# Reading a nanobody interface through its substitutions

The starting design is a 121-residue nanobody modelled against a DNA-binding protein.

Target sequence: MSENAQFDFKKAWLALTPDERERFAVEAGTTAHYIQTHLTGKRKMPGKRVMDGLYKASRARKWVRTKPELVTFFYS

Starting nanobody: QVQLVETGGGLVQPGGSLRLSCTASGFTLDDGWNNWVRQAPGKGLEWLSSINIEDGEKLYADSVKGRFTISRDNAKNTLYLQMNSLQPDDTAVYFCAKSVDEDDDGASIYWGQGTQVTVSS

The predicted pose of the binder on its target:
């Protein structure tokens, strides 16, 4: 994203294919259903374990450079 | 009744400091993430900082890193935000928020009412 743009986890997640979503979820230690149903719409906030897993999976794909960039999505 | 109550806001001059407090009543802030978020006039919510109660991990937005410090006193069930080197752009309503993890149906978020911080000469 260019200047001042906040990372959009929902957009990045929806751009994945179904197989890529399953692998992302496994790497994050959760399920694709949980991510799709509860996290992309910001209806739920991840706990420490799930947030750490989401960060790990997101970093592997270079979606974010830092954990705060990911956390910001869930609070805005 | 379950509430989060922020205190410590007010009017301060540029370069000044304030310490915000957030006290829970009706439940304990003893798990998950405790958070500070602000909303400046005419803008959306901006996440500032979080502390995880279980391991004490602290996270800061780049906009406040080095100036703001999050902390918690578990015995007092109170979350703090020490804000230093305040500038007019820090003017906002400051909220504390608590996310509570539950089973696979996810976590609820509780919000305080907010406390106004105004930085002006």
């Amino acid at each position: 994203m260019s200047e001042n743009a906040q990372f959009d986890f929902k957009k990045a997640w929806l751009a994945l294919t179904p197989d890529e979503r399953e692998r992302f979820a496994v790497e994050a230690g959760t399920t694709a259903h949980y991510i799709q149903t509860h996290l992309t719409g910001k209806r739920k906030m991840p706990g420490k374990r799930v947030m750490d897993g989401l960060y790990k999976a997101s970093r592997a794909r270079k979606w974010v450079r830092t954990k705060p960039e990911l956390v910001t999505f869930f609070y805005s | 009744q379950v509430q989060l109550v922020e205190t410590g806001g007010g009017l301060v001059q540029p370069g000044g400091s304030l310490r915000l407090s957030c006290t829970a009543s009706g439940f304990t802030l003893d798990d998950g993430w405790n958070n500070w978020v602000r909303q400046a006039p005419g803008k959306g919510l901006e996440w500032l900082s979080s502390i995880n109660i279980e391991d004490g991990e602290k996270l800061y937005a780049d906009s406040v890193k080095g100036r703001f410090t999050i902390s918690r006193d578990n015995a007092k069930n109170t979350l703090y935000l020490q804000m230093n080197s305040l500038q007019p752009d820090d003017t906002a309503v400051y909220f504390c928020a608590k996310s509570v993890d539950e089973d696979d149906d996810g976590a609820s978020i509780y919000w305080g009412q907010g406390t106004q911080v105004t930085v002006s000469s």

Residues are numbered sequentially along each chain, without an antibody numbering scheme. All structures here are computed, and each effect on binding is a prediction drawn from them, not a measurement.

The nanobody's Asn35, in CDR1, hydrogen-bonds to target Tyr75, while framework Trp47 lies across target Pro68, Val71, Thr72 and Tyr75. CDR2 meets target Lys48 and Lys67 through packing and salt bridges. In CDR3, Ser99, Ala107 and Ile109 gather around target Met45.

## CDR3, CDR2 and the target's lysines

The first mutant changes CDR3 Asp105, which only grazes target His38 and Lys44, to Gly. Modelled in complex, it is seemingly a far stronger binder, and it becomes the baseline, the best design so far on which later mutants are built. Gly105 forms a backbone-to-backbone hydrogen bond with target Gly47. Glycine's flexibility and small size probably let the loop settle against the target's main chain.

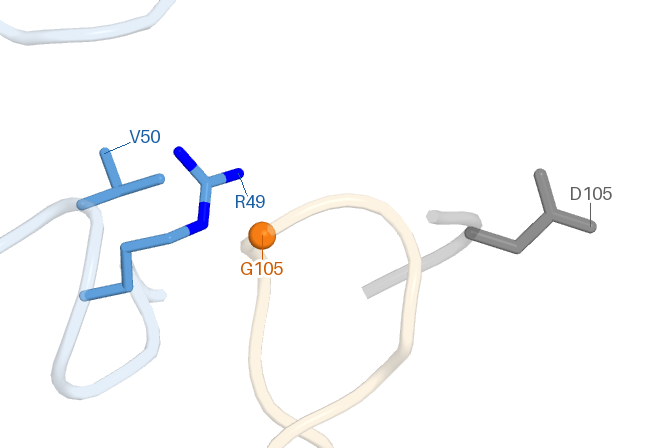
Asp105 to Gly near target Arg49 and Val50, with the old binder overlaid on the new pose, the old side chain gray, the new residue orange and target residues blue. These views use one predicted model apiece and draw its polar contacts as dashes; the text follows the consensus of the predictions, so the two can differ.

The next mutant pairs Asn52 to Leu, in CDR2, with Gly106 to Val, in CDR3. Asn52 rests against target Lys48, and Gly106's backbone hydrogen-bonds to target Tyr34. Predicted engagement wanes sharply. Both contacts survive, and Val106 adds packing against target Tyr34 and Lys44, but salt bridges from binder Glu57 to target Lys48 and binder Asp104 to target Lys44 disappear. Those losses may outweigh the packing, though neither substitution can be blamed alone.

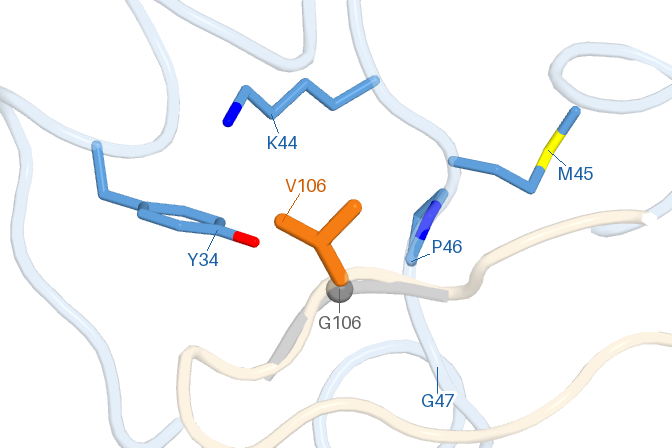
Gly106 to Val, with target Tyr34 and Lys44 through Gly47.

Gly106 to Phe comes with Ala107 to Asn. Gly106 holds target Tyr34, while Ala107 touches target Met45 and shares a backbone hydrogen bond with it. Computed affinity declines steeply. Phe106 meets target Tyr34, His38 and Lys44, and Asn107 bonds to the backbone of target Met45 and Pro46. However, the Tyr34 hydrogen bond and binder Asp104's salt bridge are lost, suggesting a displaced loop.

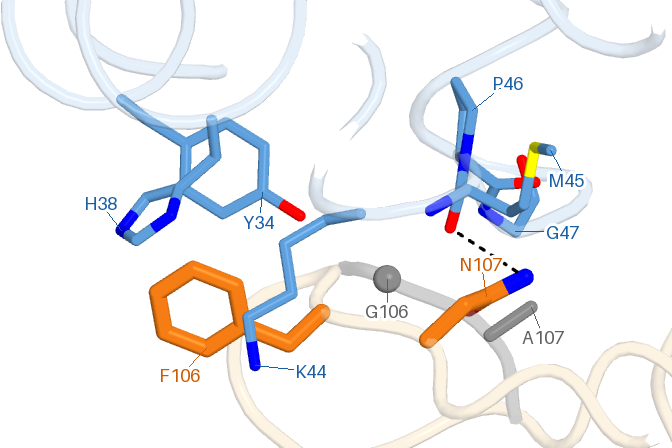
Gly106 to Phe and Ala107 to Asn, with target Tyr34, His38, Lys44 and Met45.

Asn52 to Phe and Gly106 to Ala revisit the contacts with target Lys48 and Tyr34. Together they are predicted to leave binding about the same, so the baseline stays. Phe52 still leans on Lys48, and Ala106 keeps the Tyr34 bond while touching target Lys44. A methyl group may be small enough to spare binder Asp104's salt bridge.

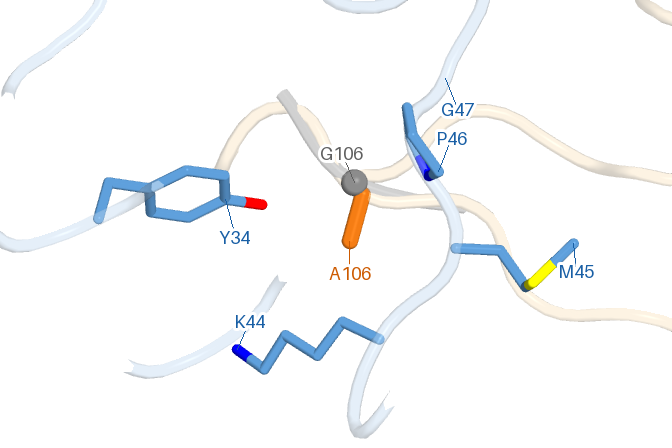
Gly106 to Ala, with target Tyr34 and Lys44 through Gly47.

Gly106 to Tyr puts a ring on the residue bonded to target Tyr34. The modelled interaction loses much strength against the baseline. Tyr106 lies against target Tyr34, His38 and Lys44 and hydrogen-bonds to His38. The Tyr34 bond shifts to binder Gly105 and Asp104's salt bridge breaks, perhaps because the loop moves to make room.

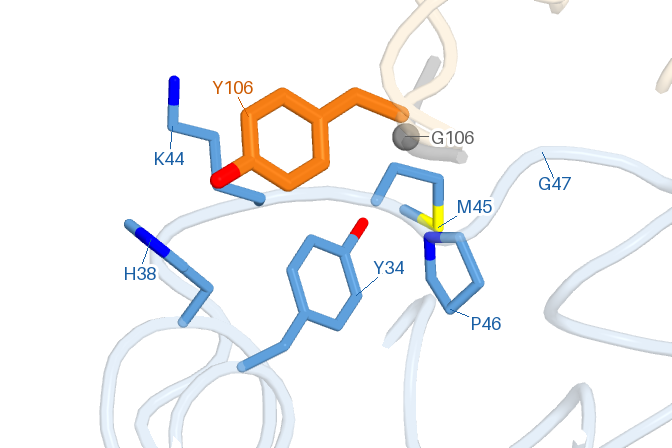
Gly106 to Tyr, with target Tyr34, His38 and Lys44.

In CDR2, Asp55 to His replaces a salt-bridge partner of target Lys48. This is predicted to be very harmful to binding. His55 finds no lasting contact, and binder Glu57 also loses its bridge to Lys48. That lysine appears to favor negative charge nearby.

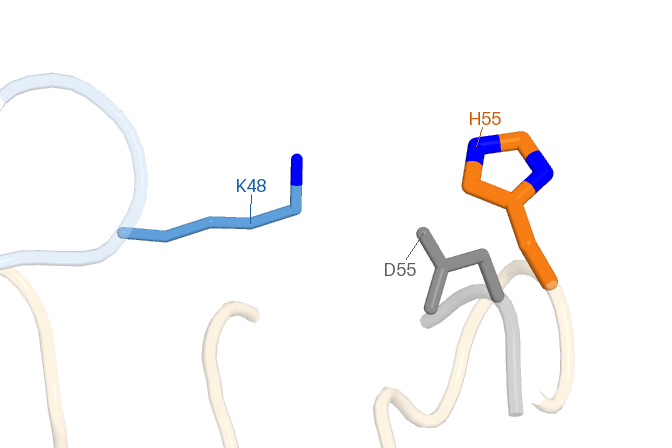
Asp55 to His, with target Lys48.

Gly106 to Phe now appears alone, again at the backbone contact with target Tyr34. The modelled mutant is seemingly a weaker binder. The ring contacts target Tyr34, His38 and Lys44, but the hydrogen bond goes, as do salt bridges to target Lys44 and Lys48. The drop is smaller than with Ala107 to Asn included, suggesting that Asn107 carries its own cost.

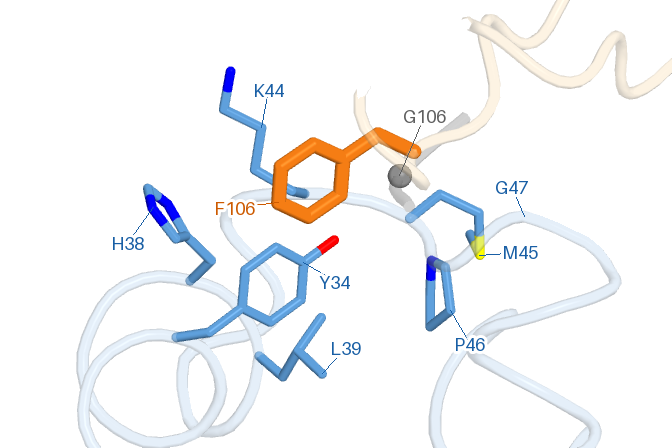
Gly106 to Phe, with target Tyr34, His38, Leu39 and Lys44.

Gly106 to Glu brings a charge to the same spot beside target Tyr34. Computed engagement falls sharply. Glu106 forms a salt bridge with target Lys44, but binder Asp104 loses its own and the Tyr34 bond vanishes. The new acid seems merely to displace the old one, at the price of a hydrogen bond.

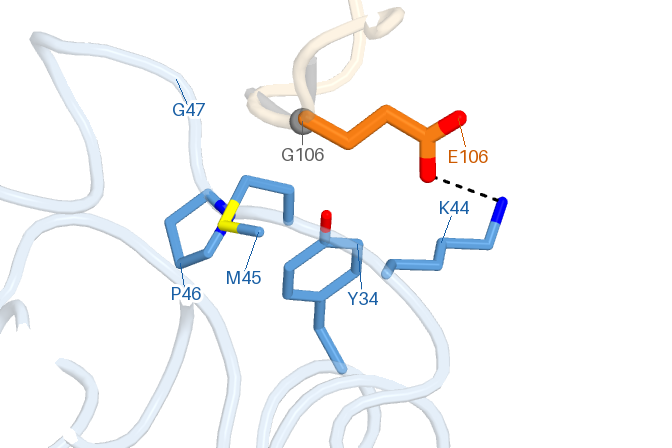
Gly106 to Glu, with target Tyr34 and Lys44 through Gly47.

Asp104 to Gly changes the CDR3 partner of target Lys44 itself. Predicted affinity declines. Gly104 only brushes target Tyr34, and binder Glu102 takes over the salt bridge, apparently an incomplete replacement.

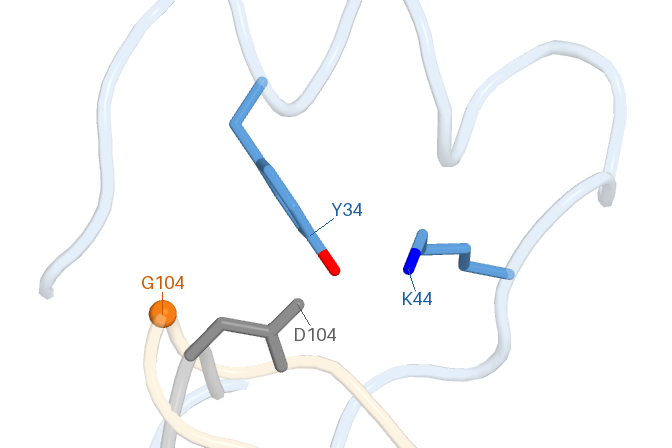
Asp104 to Gly, with target Tyr34 and Lys44.

## The base of CDR3 and the periphery

Ser99 to Gln lengthens a CDR3 side chain that, in this baseline, hydrogen-bonds to target Tyr75. The substitution is predicted to strengthen binding and joins the baseline. Gln99 keeps the bond, and binder Glu102 gains a salt bridge to target Lys44. The longer side chain may reach Tyr75 more comfortably.

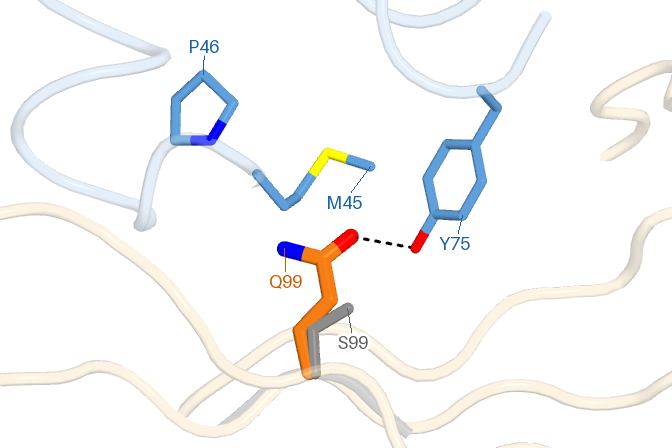
Ser99 to Gln, with target Met45, Pro46 and Tyr75.

Gly32 to Ser, in CDR1, and Lys58 to Ile, in CDR2, change residues with no consistent target contact. The computed interaction gains strength, and both are carried forward. Neither new residue engages the target steadily, and binder Glu102's salt bridge is lost. The contacts do not explain the gain, and neither substitution can take sole credit.

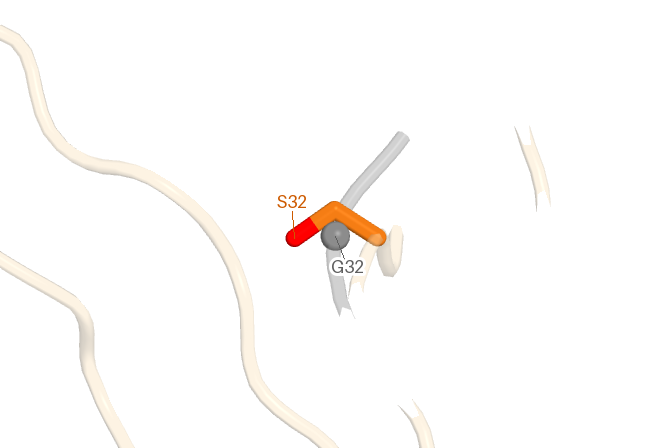
Gly32 to Ser, with no target residue close enough to draw.

## CDR3 along the target's backbone

Ala107 to Val enlarges a binder residue whose backbone pairs with that of target Met45. The expected effect on binding is strongly harmful. Val107 keeps that bond and presses against Met45, but binder Asp101 loses its hydrogen bond to the backbone of target Lys48. The branched side chain may nudge the loop out of position.

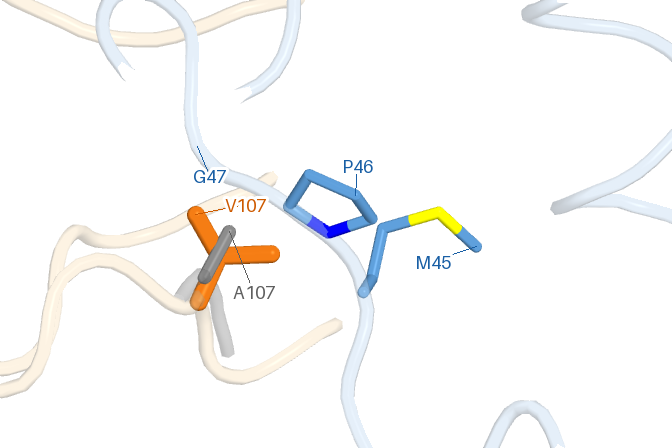
Ala107 to Val, with target Met45, Pro46 and Gly47.

Gly105 to Thr alters the backbone partner of target Gly47. In the modelled complex, this looks like a far weaker binder. Thr105's backbone bonds to target Tyr34 instead, while binder Asp101 and Asp104 lose their links to target Lys48 and Lys44. Despite new contacts elsewhere, the loop probably cannot keep its close fit with a side chain here.

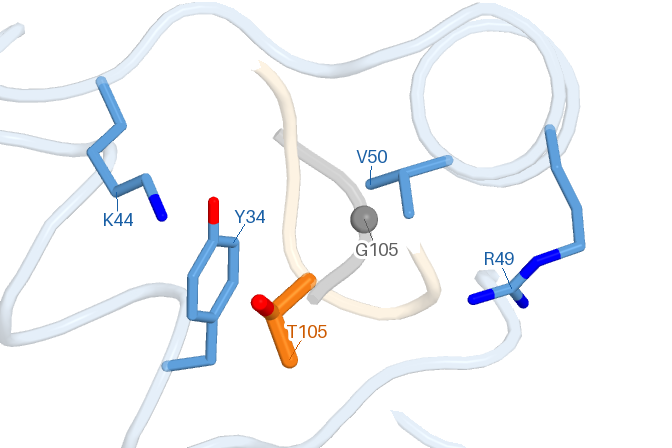
Gly105 to Thr, with target Tyr34, Lys44, Arg49 and Val50.

Gly105 to Glu places an acid at the same contact with target Gly47. Predicted engagement fades markedly. Glu105 only skims target Tyr34, His38 and Lys44, much as the original aspartate skims the latter two. The Gly47 bond and the same Asp101 and Asp104 links disappear, again suggesting a need for glycine.

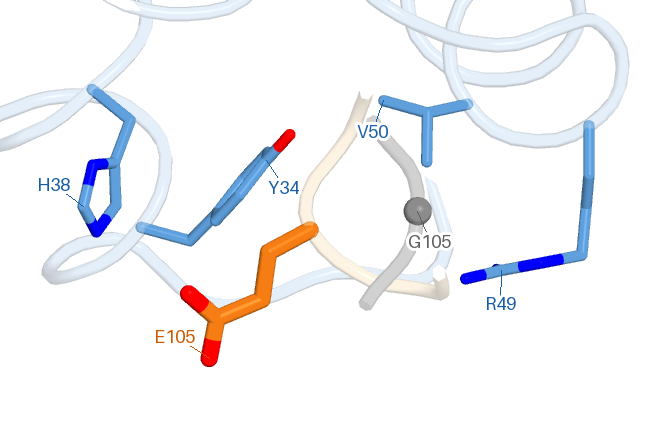
Gly105 to Glu, with target Tyr34, His38, Arg49 and Val50.

## The target helix from Lys67 to Tyr75

Leu59 to Lys changes a CDR2 residue resting on target Lys67 and Pro68. Computed affinity drops steeply. Lys59 still touches both, but its positive charge sits close to Lys67, making repulsion a likely contributor.

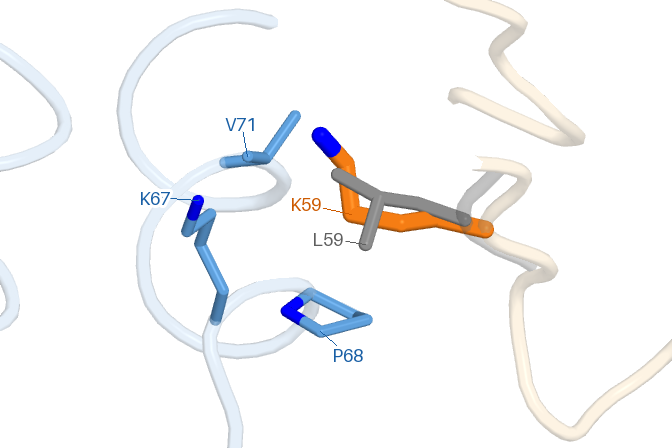
Leu59 to Lys, with target Lys67, Pro68 and Val71.

Leu59 to Phe offers the same two target residues an aromatic ring. It is predicted to weaken binding greatly. Phe59 keeps both partners, so the contacts give no explanation, though leucine's shape may simply fit better.

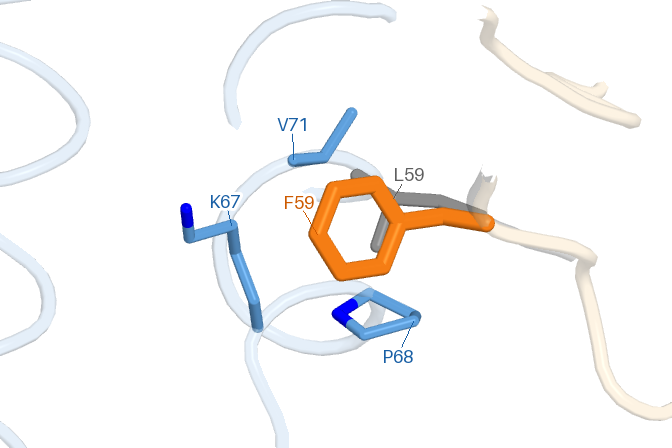
Leu59 to Phe, with target Lys67, Pro68 and Val71.

Asn35 to Ile replaces a CDR1 residue that both touches and hydrogen-bonds to target Tyr75. The modelled interaction loses strength against the baseline. Ile35 keeps the packing but cannot supply the hydrogen bond, and framework Val37 loses contact with Tyr75. The tyrosine seems to prefer a polar partner here.

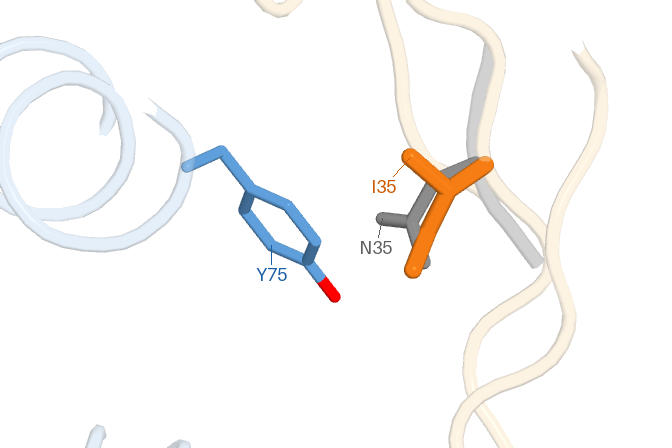
Asn35 to Ile, with target Tyr75.

## CDR3 between target Tyr34 and Lys48

Asp101 to Glu is combined with Gly106 to Phe. Asp101 touches target Gly47 and bonds to the backbone of target Lys48, while Gly106 bonds to target Tyr34. The pair is predicted to be very harmful. Glu101 preserves its contacts, whereas Phe106 trades its hydrogen bond for packing against target Tyr34, His38, Leu39 and Lys44, and binder Asp104's salt bridge breaks. This resembles the other Phe106 mutants, although Glu101 may contribute.

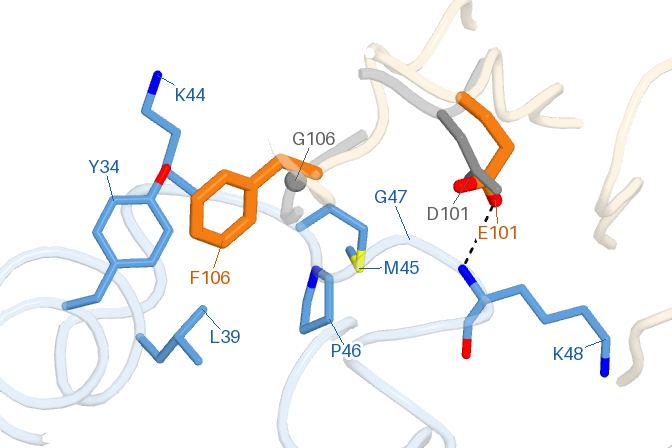
Asp101 to Glu and Gly106 to Phe, with target Tyr34, Leu39 and Lys44 through Lys48.

## The whole interface

The best design carries Gly32 to Ser, Lys58 to Ile, Ser99 to Gln and Asp105 to Gly. It is predicted to bind far better than the start, with a confidently modelled interface.

Final nanobody: QVQLVETGGGLVQPGGSLRLSCTASGFTLDDSWNNWVRQAPGKGLEWLSSINIEDGEILYADSVKGRFTISRDNAKNTLYLQMNSLQPDDTAVYFCAKQVDEDDGGASIYWGQGTQVTVSS

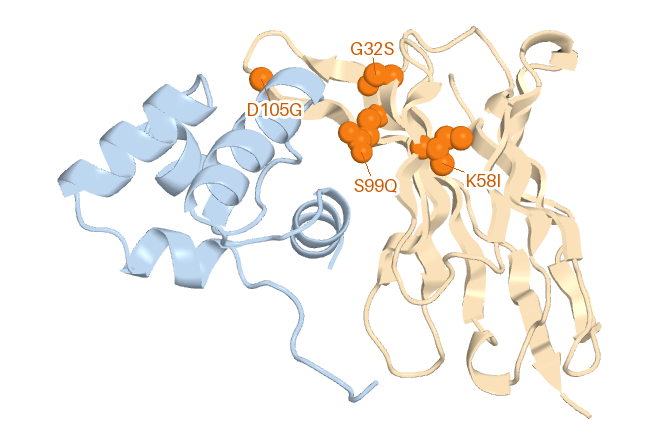
The final complex, with the target pale blue, the binder pale orange and side chains that differ from the start as orange spheres.

The predictions favor a compact CDR3 whose backbone does much of the work: Gly105, Gly106 and Ala107 hydrogen-bond to target Gly47, Tyr34 and Met45, respectively. Position 105 favors glycine and 107 alanine, while 106 accepts alanine in the one pairing tried. Acids support this loop and CDR2, with binder Asp104 facing target Lys44, and Asp55 and Asp101 holding the side chain and backbone of target Lys48.

On the target helix, the models favor polar Asn35 and Gln99 as partners for target Tyr75, surrounded by the binder's hydrophobic Val37, Trp47, Ile109 and Trp111, with Leu59 against target Lys67 and Pro68. They argue against removing the acids at binder positions 55 and 104, putting isoleucine at 35, placing lysine or phenylalanine at 59, and adding bulk at 105 through 107, even when it brings extra packing.